The target is an FCP1 homology domain-containing protein, or possibly one domain of it, from candidate division WWE3 bacterium RIFCSPLOWO2_01_FULL_39_13. Its binding site combines loops with a neighbouring helical surface, and the binder is a 116-residue nanobody (VHH).

Target sequence: MEAPVYDKAKKTIAIDFDGVIHAYSKGWQEGVIYDEPVEGVIEALVKLSKDYKLVIYTTRVNTEYFPENDAQMLMIKNWLRRNLMDANIEVTDRKPPAIAYIDDRAIRFTNWPDMVKYFA

Starting nanobody: QVQLVESGGGLVQPRGSLRLSCAASGFTFSKAIVSWYRQAPGKEREMVSTISASGRVMNYSDSVKGRFTISRDNAKNTVYLHMNSLKPEDTAVYYCNAVSRKNNPWGQGTQVTVSS

Folding the sequences together gives this model.
Amino acid sequence: MEAPVYDKAKKTIAIDFDGVIHAYSKGWQEGVIYDEPVEGVIEALVKLSKDYKLVIYTTRVNTEYFPENDAQMLMIKNWLRRNLMDANIEVTDRKPPAIAYIDDRAIRFTNWPDMVKYFA
Amino acid sequence: QVQLVESGGGLVQPRGSLRLSCAASGFTFSKAIVSWYRQAPGKEREMVSTISASGRVMNYSDSVKGRFTISRDNAKNTVYLHMNSLKPEDTAVYYCNAVSRKNNPWGQGTQVTVSS
């Protein structure tokens, strides 16, 4: 089985949905995708897609965590289409092999003392 | 069979009101997120309003915010769009769409015409 990271195809960037693509200013609202795109994201995704494979990596589509609202995949694709974005972009709740992860809750690793201090 | 049926469209004068209904059958309506869309001649279909499965979360496009109200009655498997202060630019075919795990039906649409 070939790993996607070692494929001759474009290198992958994994991108969170809520807070990164979708503004998400009011937090979780029962699965409704209620907000605008984050400023500049439409142009950014077009530009990045020329050289990279883009994957939306989000817990929003994890039905084990959100079983009562299991239509979130379709909600994202409908929202992307409505905002004139590529609705064929892969969406997953599983961590893809990627050269980078763009996420509003990520912390760039430096060293363990700094990571501990960050949560102090 | 999975089905959504819109009703309540018609011809109305500017600043008038209409109530659209979207009746659902053949799927678990109470677990679906339901949206109203509209499409005017020569334009793309656009979202008007969305309501969560519980009915507690409602979202509106800027063009209708303050004038339209979405609601649902899960006991009757029906979503409503109460449209007030209607303008000629609200003239369109209005569609309801439901999204659930297994189903994404669309209704056939109901025509709303606001005379100028």

Numbering runs sequentially along each chain, without an antibody scheme. All structures and outcomes here come from computer modelling, and none is measured in an assay.

The target's loops contribute Q29, E30, G31, V32, Y34 and E68 to the site, and its helices contribute D70, A71, Q72, L74, M75, N78 and R82. At the start, the binder's CDR2 lies along the loop from Q29 to Y34, its CDR3 meets the helical surface, and its CDR1 residue I33 bridges the two. Each step makes substitutions in the reference, the best design so far.

Step 1. What do K102W and N103D do together in CDR3?

Prediction: The pair is beneficial. Neither K102 nor N103 has a steady contact with the target, whereas W102 and D103 both graze target L74. Tryptophan offers that leucine a broad nonpolar surface, and the pair also makes CDR3 less positive, but such light contacts do not show which substitution matters. Both enter the reference.

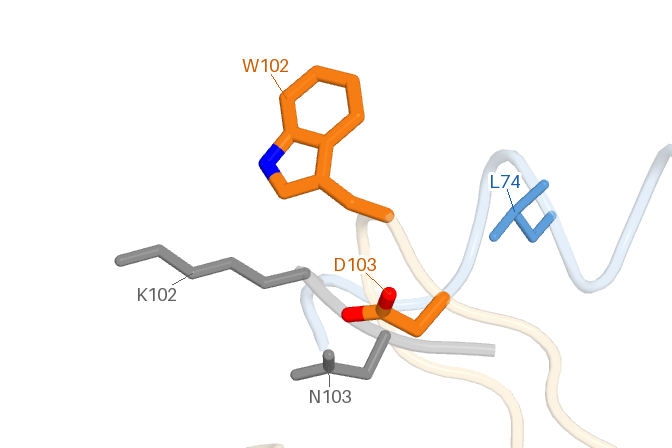
K102W and N103D are shown near target L74, with old side chains gray, new ones orange and target residues blue. Throughout, dashed lines are the polar contacts of just the one model drawn; the text goes by what most predictions agree on, which may be fewer bonds.

Step 2. How does the design respond to S100T and N104S, also in CDR3?

Prediction: The modelled interaction gets stronger. Binder S100 brushes target D70, A71 and L74, and T100 brushes only the latter two. At position 104, serine keeps the hydrogen bond that asparagine makes to target N78. The shorter side chain may make that bond more comfortably, though the contacts change too little to explain the gain. Both substitutions are carried forward.

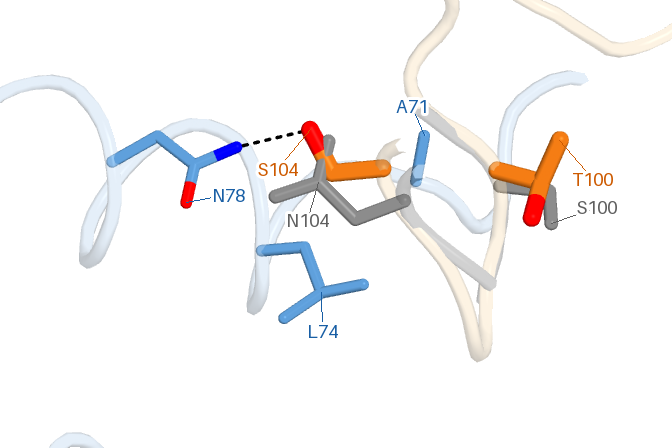
S100T and N104S are shown with target A71, L74 and N78.

Step 3. What follows from combining V99I and W102K in CDR3?

Prediction: Computed binding goes down sharply. Binder V99 rests against target L74 and M75, while the larger I99 sits against A71 and M75. Returning to lysine at 102 removes the light touch on L74. Both positions thus lose contact with that leucine, a plausible cost that cannot be assigned to either alone. The reference is unchanged.

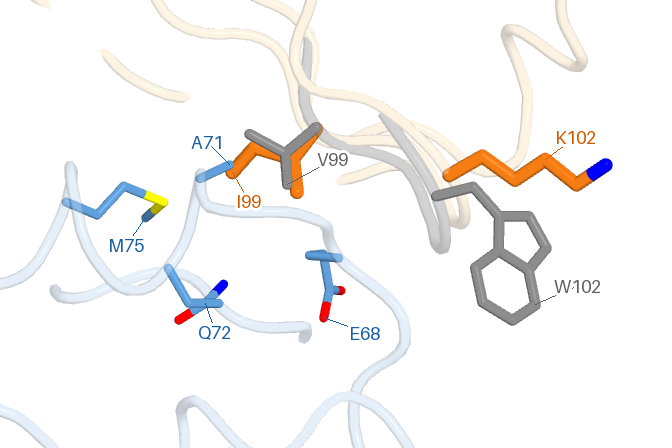
V99I and W102K are shown with target E68, A71, Q72 and M75, with the old binder laid onto the new pose.

Step 4. What is the effect of S54A in CDR2?

Prediction: The substitution is neutral. Binder S54 hydrogen-bonds to target E30, which alanine only skims. Elsewhere, binder K31 gains a hydrogen bond to the backbone of target P67, and binder V99 gains contact with target A71. Either these compensate or the serine's bond adds little, since binder S52 and R56 also engage E30. The reference keeps S54.

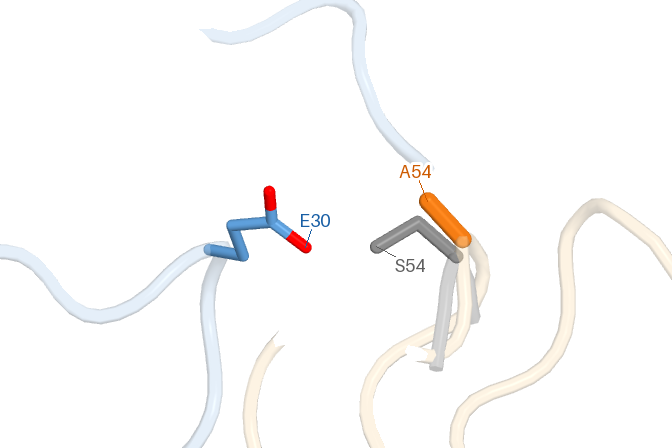
S54A is shown beside target E30.

Step 5. What happens with T100S in CDR3?

Prediction: Computed binding stays about the same. Serine regains a light touch on target D70, alongside A71 and L74. Binder K31 also bonds to the backbone of target P67, and binder I33 meets target N69 and A71. Either small hydroxyl side chain appears to suit position 100, which points to N104S as the likelier source of the gain in step 2. T100 stays.

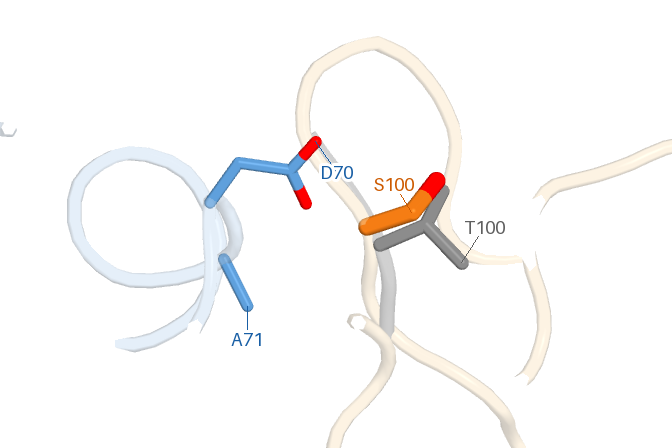
T100S is shown with target D70 and A71.

Step 6. How do R56K in CDR2 and W102Y in CDR3 fare together?

Prediction: The pair is neutral. Binder R56 lies against target E30 and forms a salt bridge with it, whereas K56 makes only glancing contact. Tyrosine at 102 grazes target L74 much as tryptophan does. The salt bridge seems dispensable and the aromatic rings interchangeable, although opposing effects could be cancelling. Neither substitution is kept.

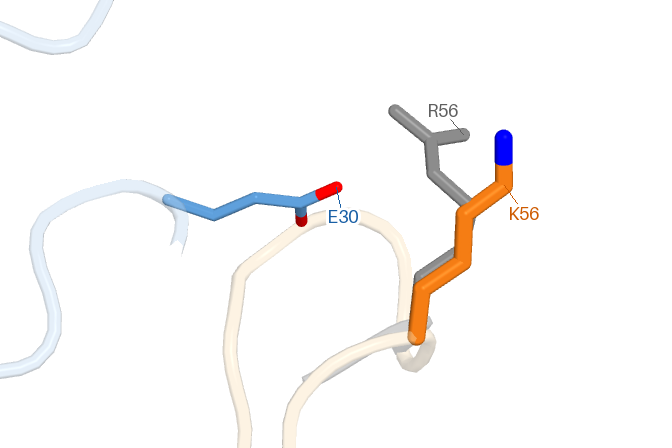
R56K is shown beside target E30.

Step 7. What does S52T do in CDR2?

Prediction: The modelled interaction gets much weaker. Threonine keeps both the hydrogen bond and the packing that serine has with target E30. The losses lie nearby: binder I33 leaves target G31, binder V57 leaves target V32, and binder N59 leaves target Y34. The added methyl group probably lacks room and shifts the binder against the whole loop. The reference retains S52.

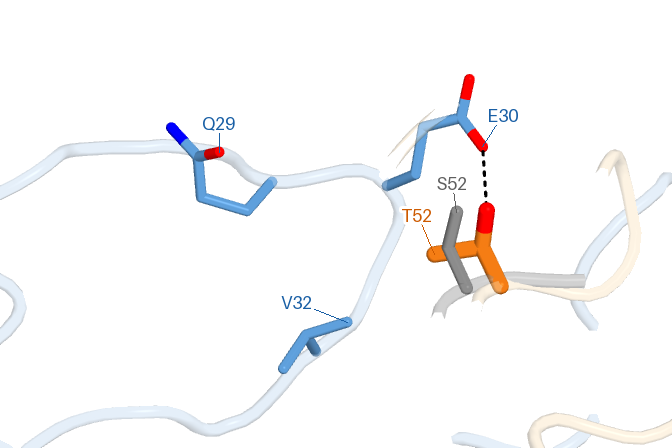
S52T is shown with target Q29, E30 and V32.

Step 8. What comes of pairing S54F with N59D in CDR2?

Prediction: The pair is strongly deleterious, and the model cannot place the binder reliably. In the reference, S54 bonds to target E30 and N59 leans on target Y34. Phenylalanine puts a bulky ring in place of a hydroxyl, and aspartate brings negative charge toward an already acidic site. Either could be responsible, and both are discarded.

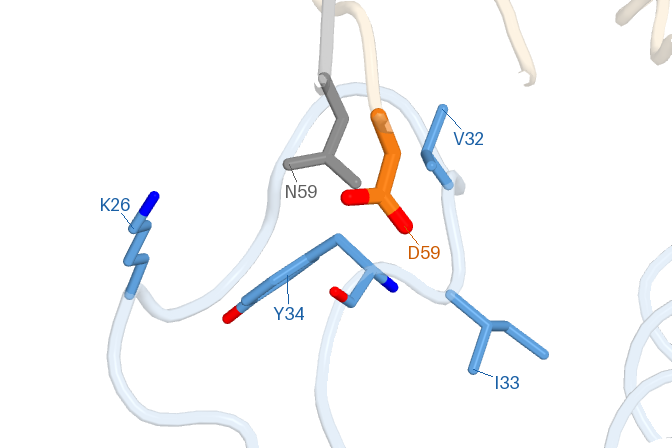
N59D is shown with target K26, V32, I33 and Y34.

Step 9. How does S104I affect the CDR3 side of the interface?

Prediction: Computed binding goes down. Isoleucine lies against target L74 and N78 but cannot make serine's hydrogen bond to N78. Binder I33 gains contact with target V32, and binder N59 gains a bond to the backbone of target Y34, without making up the difference. Since asparagine and serine both bond to N78, position 104 appears to favor a polar partner for that amide. S104 remains.

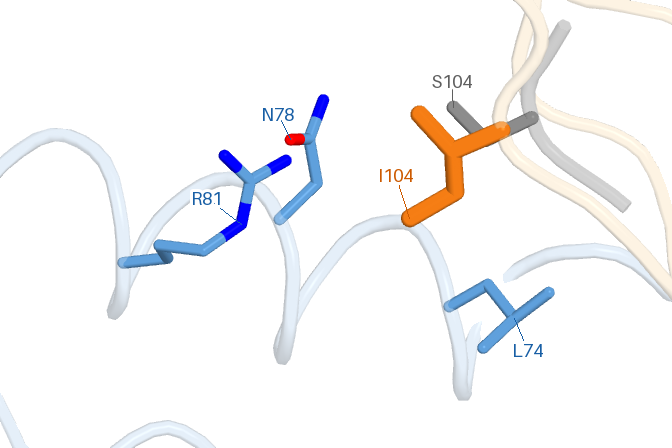
S104I is shown with target L74, N78 and R81.

Step 10. What do I51M and S52A do together in CDR2?

Prediction: The modelled interaction gets weaker. Binder I51 has no lasting target contact, and methionine only just reaches target V32. Alanine at 52 still sits against target E30 but loses the hydrogen bond. Binder R56 also loses its packing on E30, as does binder V57 on V32. The missing hydroxyl is a plausible cause, though the methionine may contribute. Neither is adopted.

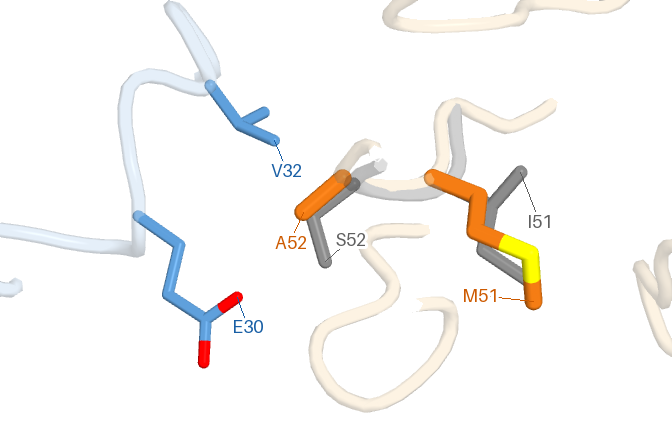
I51M and S52A are shown with target E30 and V32.

Step 11. What is the result of V99S with T100F in CDR3?

Prediction: Computed binding falls steeply, and no dependable pose emerges. Serine removes the nonpolar surface that binder V99 presents to target L74 and M75. Phenylalanine adds a large ring where binder T100 lightly meets target A71 and L74. Lost packing, crowding or both could account for the result. The reference stands.

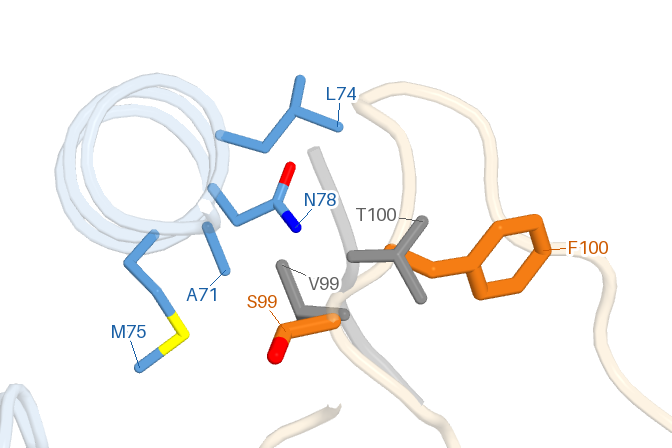
V99S and T100F are shown with target A71, L74, M75 and N78, with the variant laid onto the earlier design's pose.

Step 12. How does the design respond to A53R in CDR2?

Prediction: The substitution is beneficial. Alanine has no steady target contact, but arginine reaches far enough to form a salt bridge with target D70 and a hydrogen bond to the backbone of target E68. Its long, positively charged side chain suits this acidic patch, and the new bonds apparently outweigh the packing that binder R56 loses on target E30. R53 joins the reference.

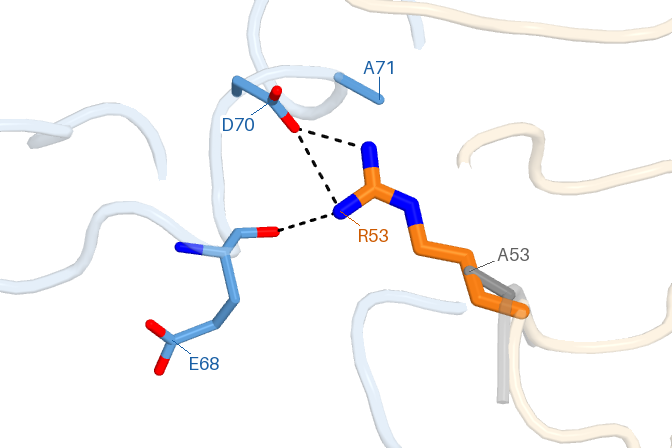
A53R is shown with target E68, D70 and A71.

Step 13. What is the effect of N59F in CDR2?

Prediction: The substitution is deleterious. Binder N59 rests on target Y34, while phenylalanine spreads across Q29, V32 and Y34. Binder V57 loses its own contact with target V32, which suggests that the ring displaces a neighbour. Touching more of the target need not mean fitting it better. The reference keeps N59.

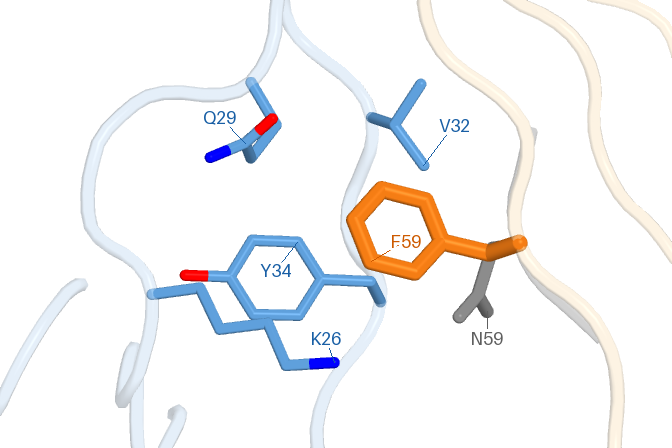
N59F is shown with target K26, Q29, V32 and Y34.

Step 14. What happens when S54N and N59L are combined in CDR2?

Prediction: The modelled interaction gets far weaker. Asparagine at 54 preserves the hydrogen bond to target E30, and leucine at 59 keeps contact with target Y34 while adding V32. These contacts do not explain the drop. It is consistent with position 59 disfavoring nonpolar bulk, as in step 13, but S54N may share the cost. Neither is carried forward.

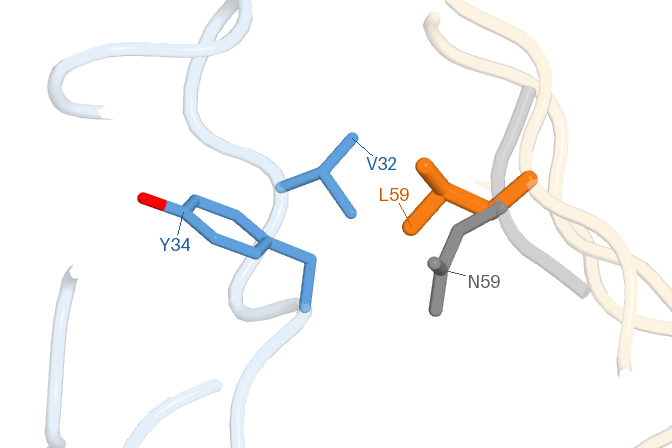
N59L is shown with target V32 and Y34.

Step 15. How do S52T in CDR2 and T100D in CDR3 fare together?

Prediction: The pair is highly deleterious, leaving the binder's position uncertain. The substitutions disturb binder S52 at target E30 and binder T100 at target A71 and L74. Aspartate might be repelled by nearby target D70, but S52T is already very costly alone in step 7, so the effect of T100D is unresolved. The reference is unchanged.

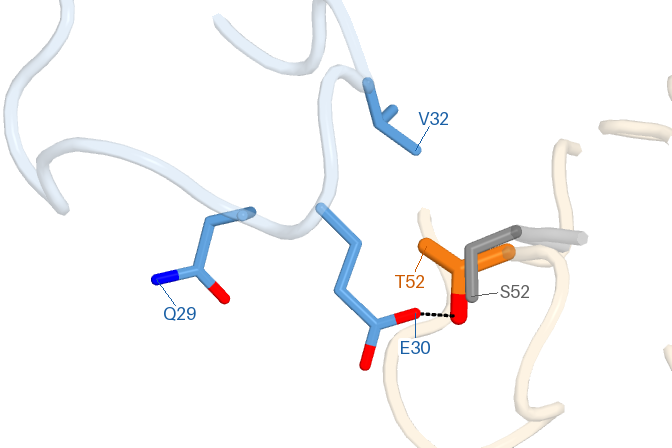
S52T is shown with target Q29, E30 and V32.

Step 16. What does T100V do in CDR3?

Prediction: Computed binding drops a long way, and the model settles on no trustworthy pose. Valine nearly matches threonine in shape but has a methyl in place of the hydroxyl. Binder T100 only brushes target A71 and L74, so its contacts do not account for the loss. Because serine is tolerated, the hydroxyl may help shape CDR3. T100 is retained.

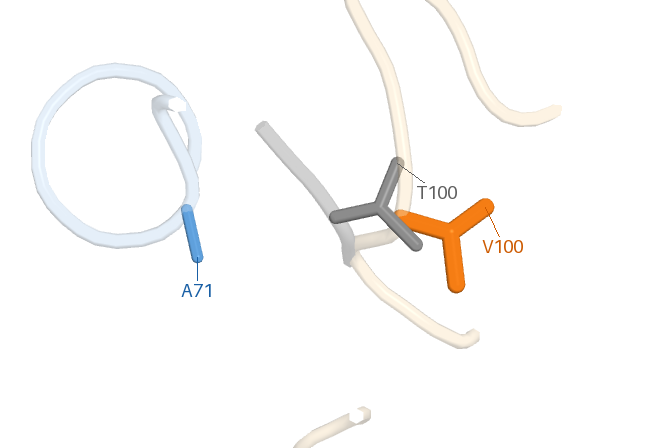
T100V is shown beside target A71.

Step 17. What follows from R101L in CDR3?

Prediction: The modelled interaction gets much weaker, with no reliable placement of the binder. Binder R101 lies against target D70, and in the starting design it also forms a salt bridge there. Leucine is shorter and uncharged, so it is probably a poor neighbour for the carboxylate. R101 stays.

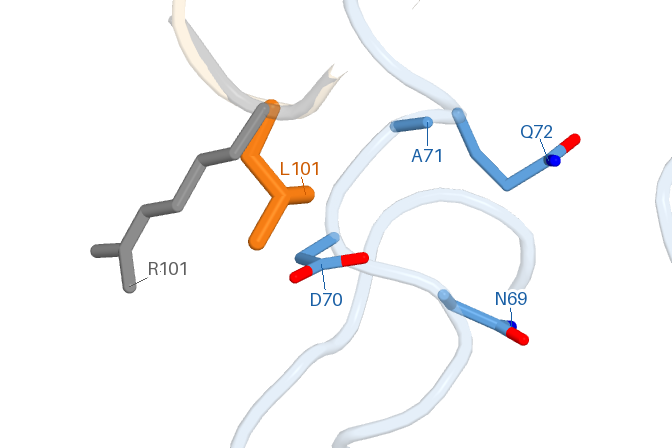
R101L is shown with target N69, D70, A71 and Q72, with the variant laid onto the earlier design's pose.

The best design overall is the reference from step 12, carrying A53R, S100T, K102W, N103D and N104S. Its predicted binding is far stronger than that of the starting nanobody, and its interface is modelled with confidence.

Final nanobody: QVQLVESGGGLVQPRGSLRLSCAASGFTFSKAIVSWYRQAPGKEREMVSTISRSGRVMNYSDSVKGRFTISRDNAKNTVYLHMNSLKPEDTAVYYCNAVTRWDSPWGQGTQVTVSS

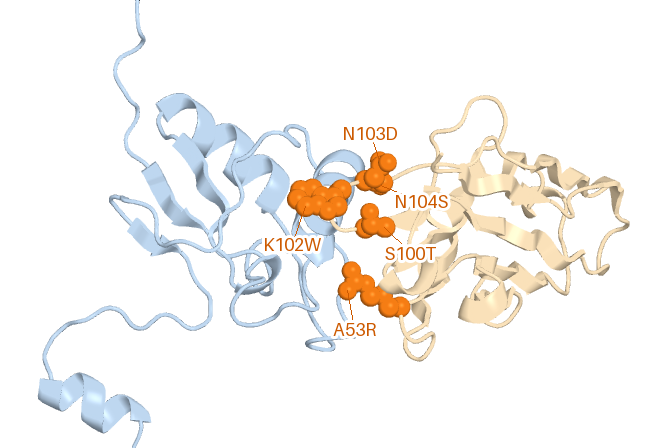
The whole final complex is shown with the target pale blue, the binder pale orange and the side chains that differ from the start as orange spheres.

Along the target's loop, the predictions favor a close fit, with binder S52 hydrogen-bonding to E30, V57 against Q29, E30 and V32, and N59 against Y34. The supporting bonds from binder S54 and R56 to E30 appear more replaceable. Binder I33 on target G31 and M75, T50 on V32, and framework Y37 on R82 also contribute contacts, though no step tests them.

On the helical side, the predictions favor arginines at binder positions 53 and 101 beside target D70, a small hydroxyl side chain at 100, and serine at 104 to bond with target N78. The best design also has V99 against target L74 and M75, and an aromatic ring at 102 alongside D103, although these are tested only in combinations. The modelled results argue against extra bulk at 52 or 59, and against nonpolar replacements at 100, 101 or 104, even when they keep the shape or add contacts.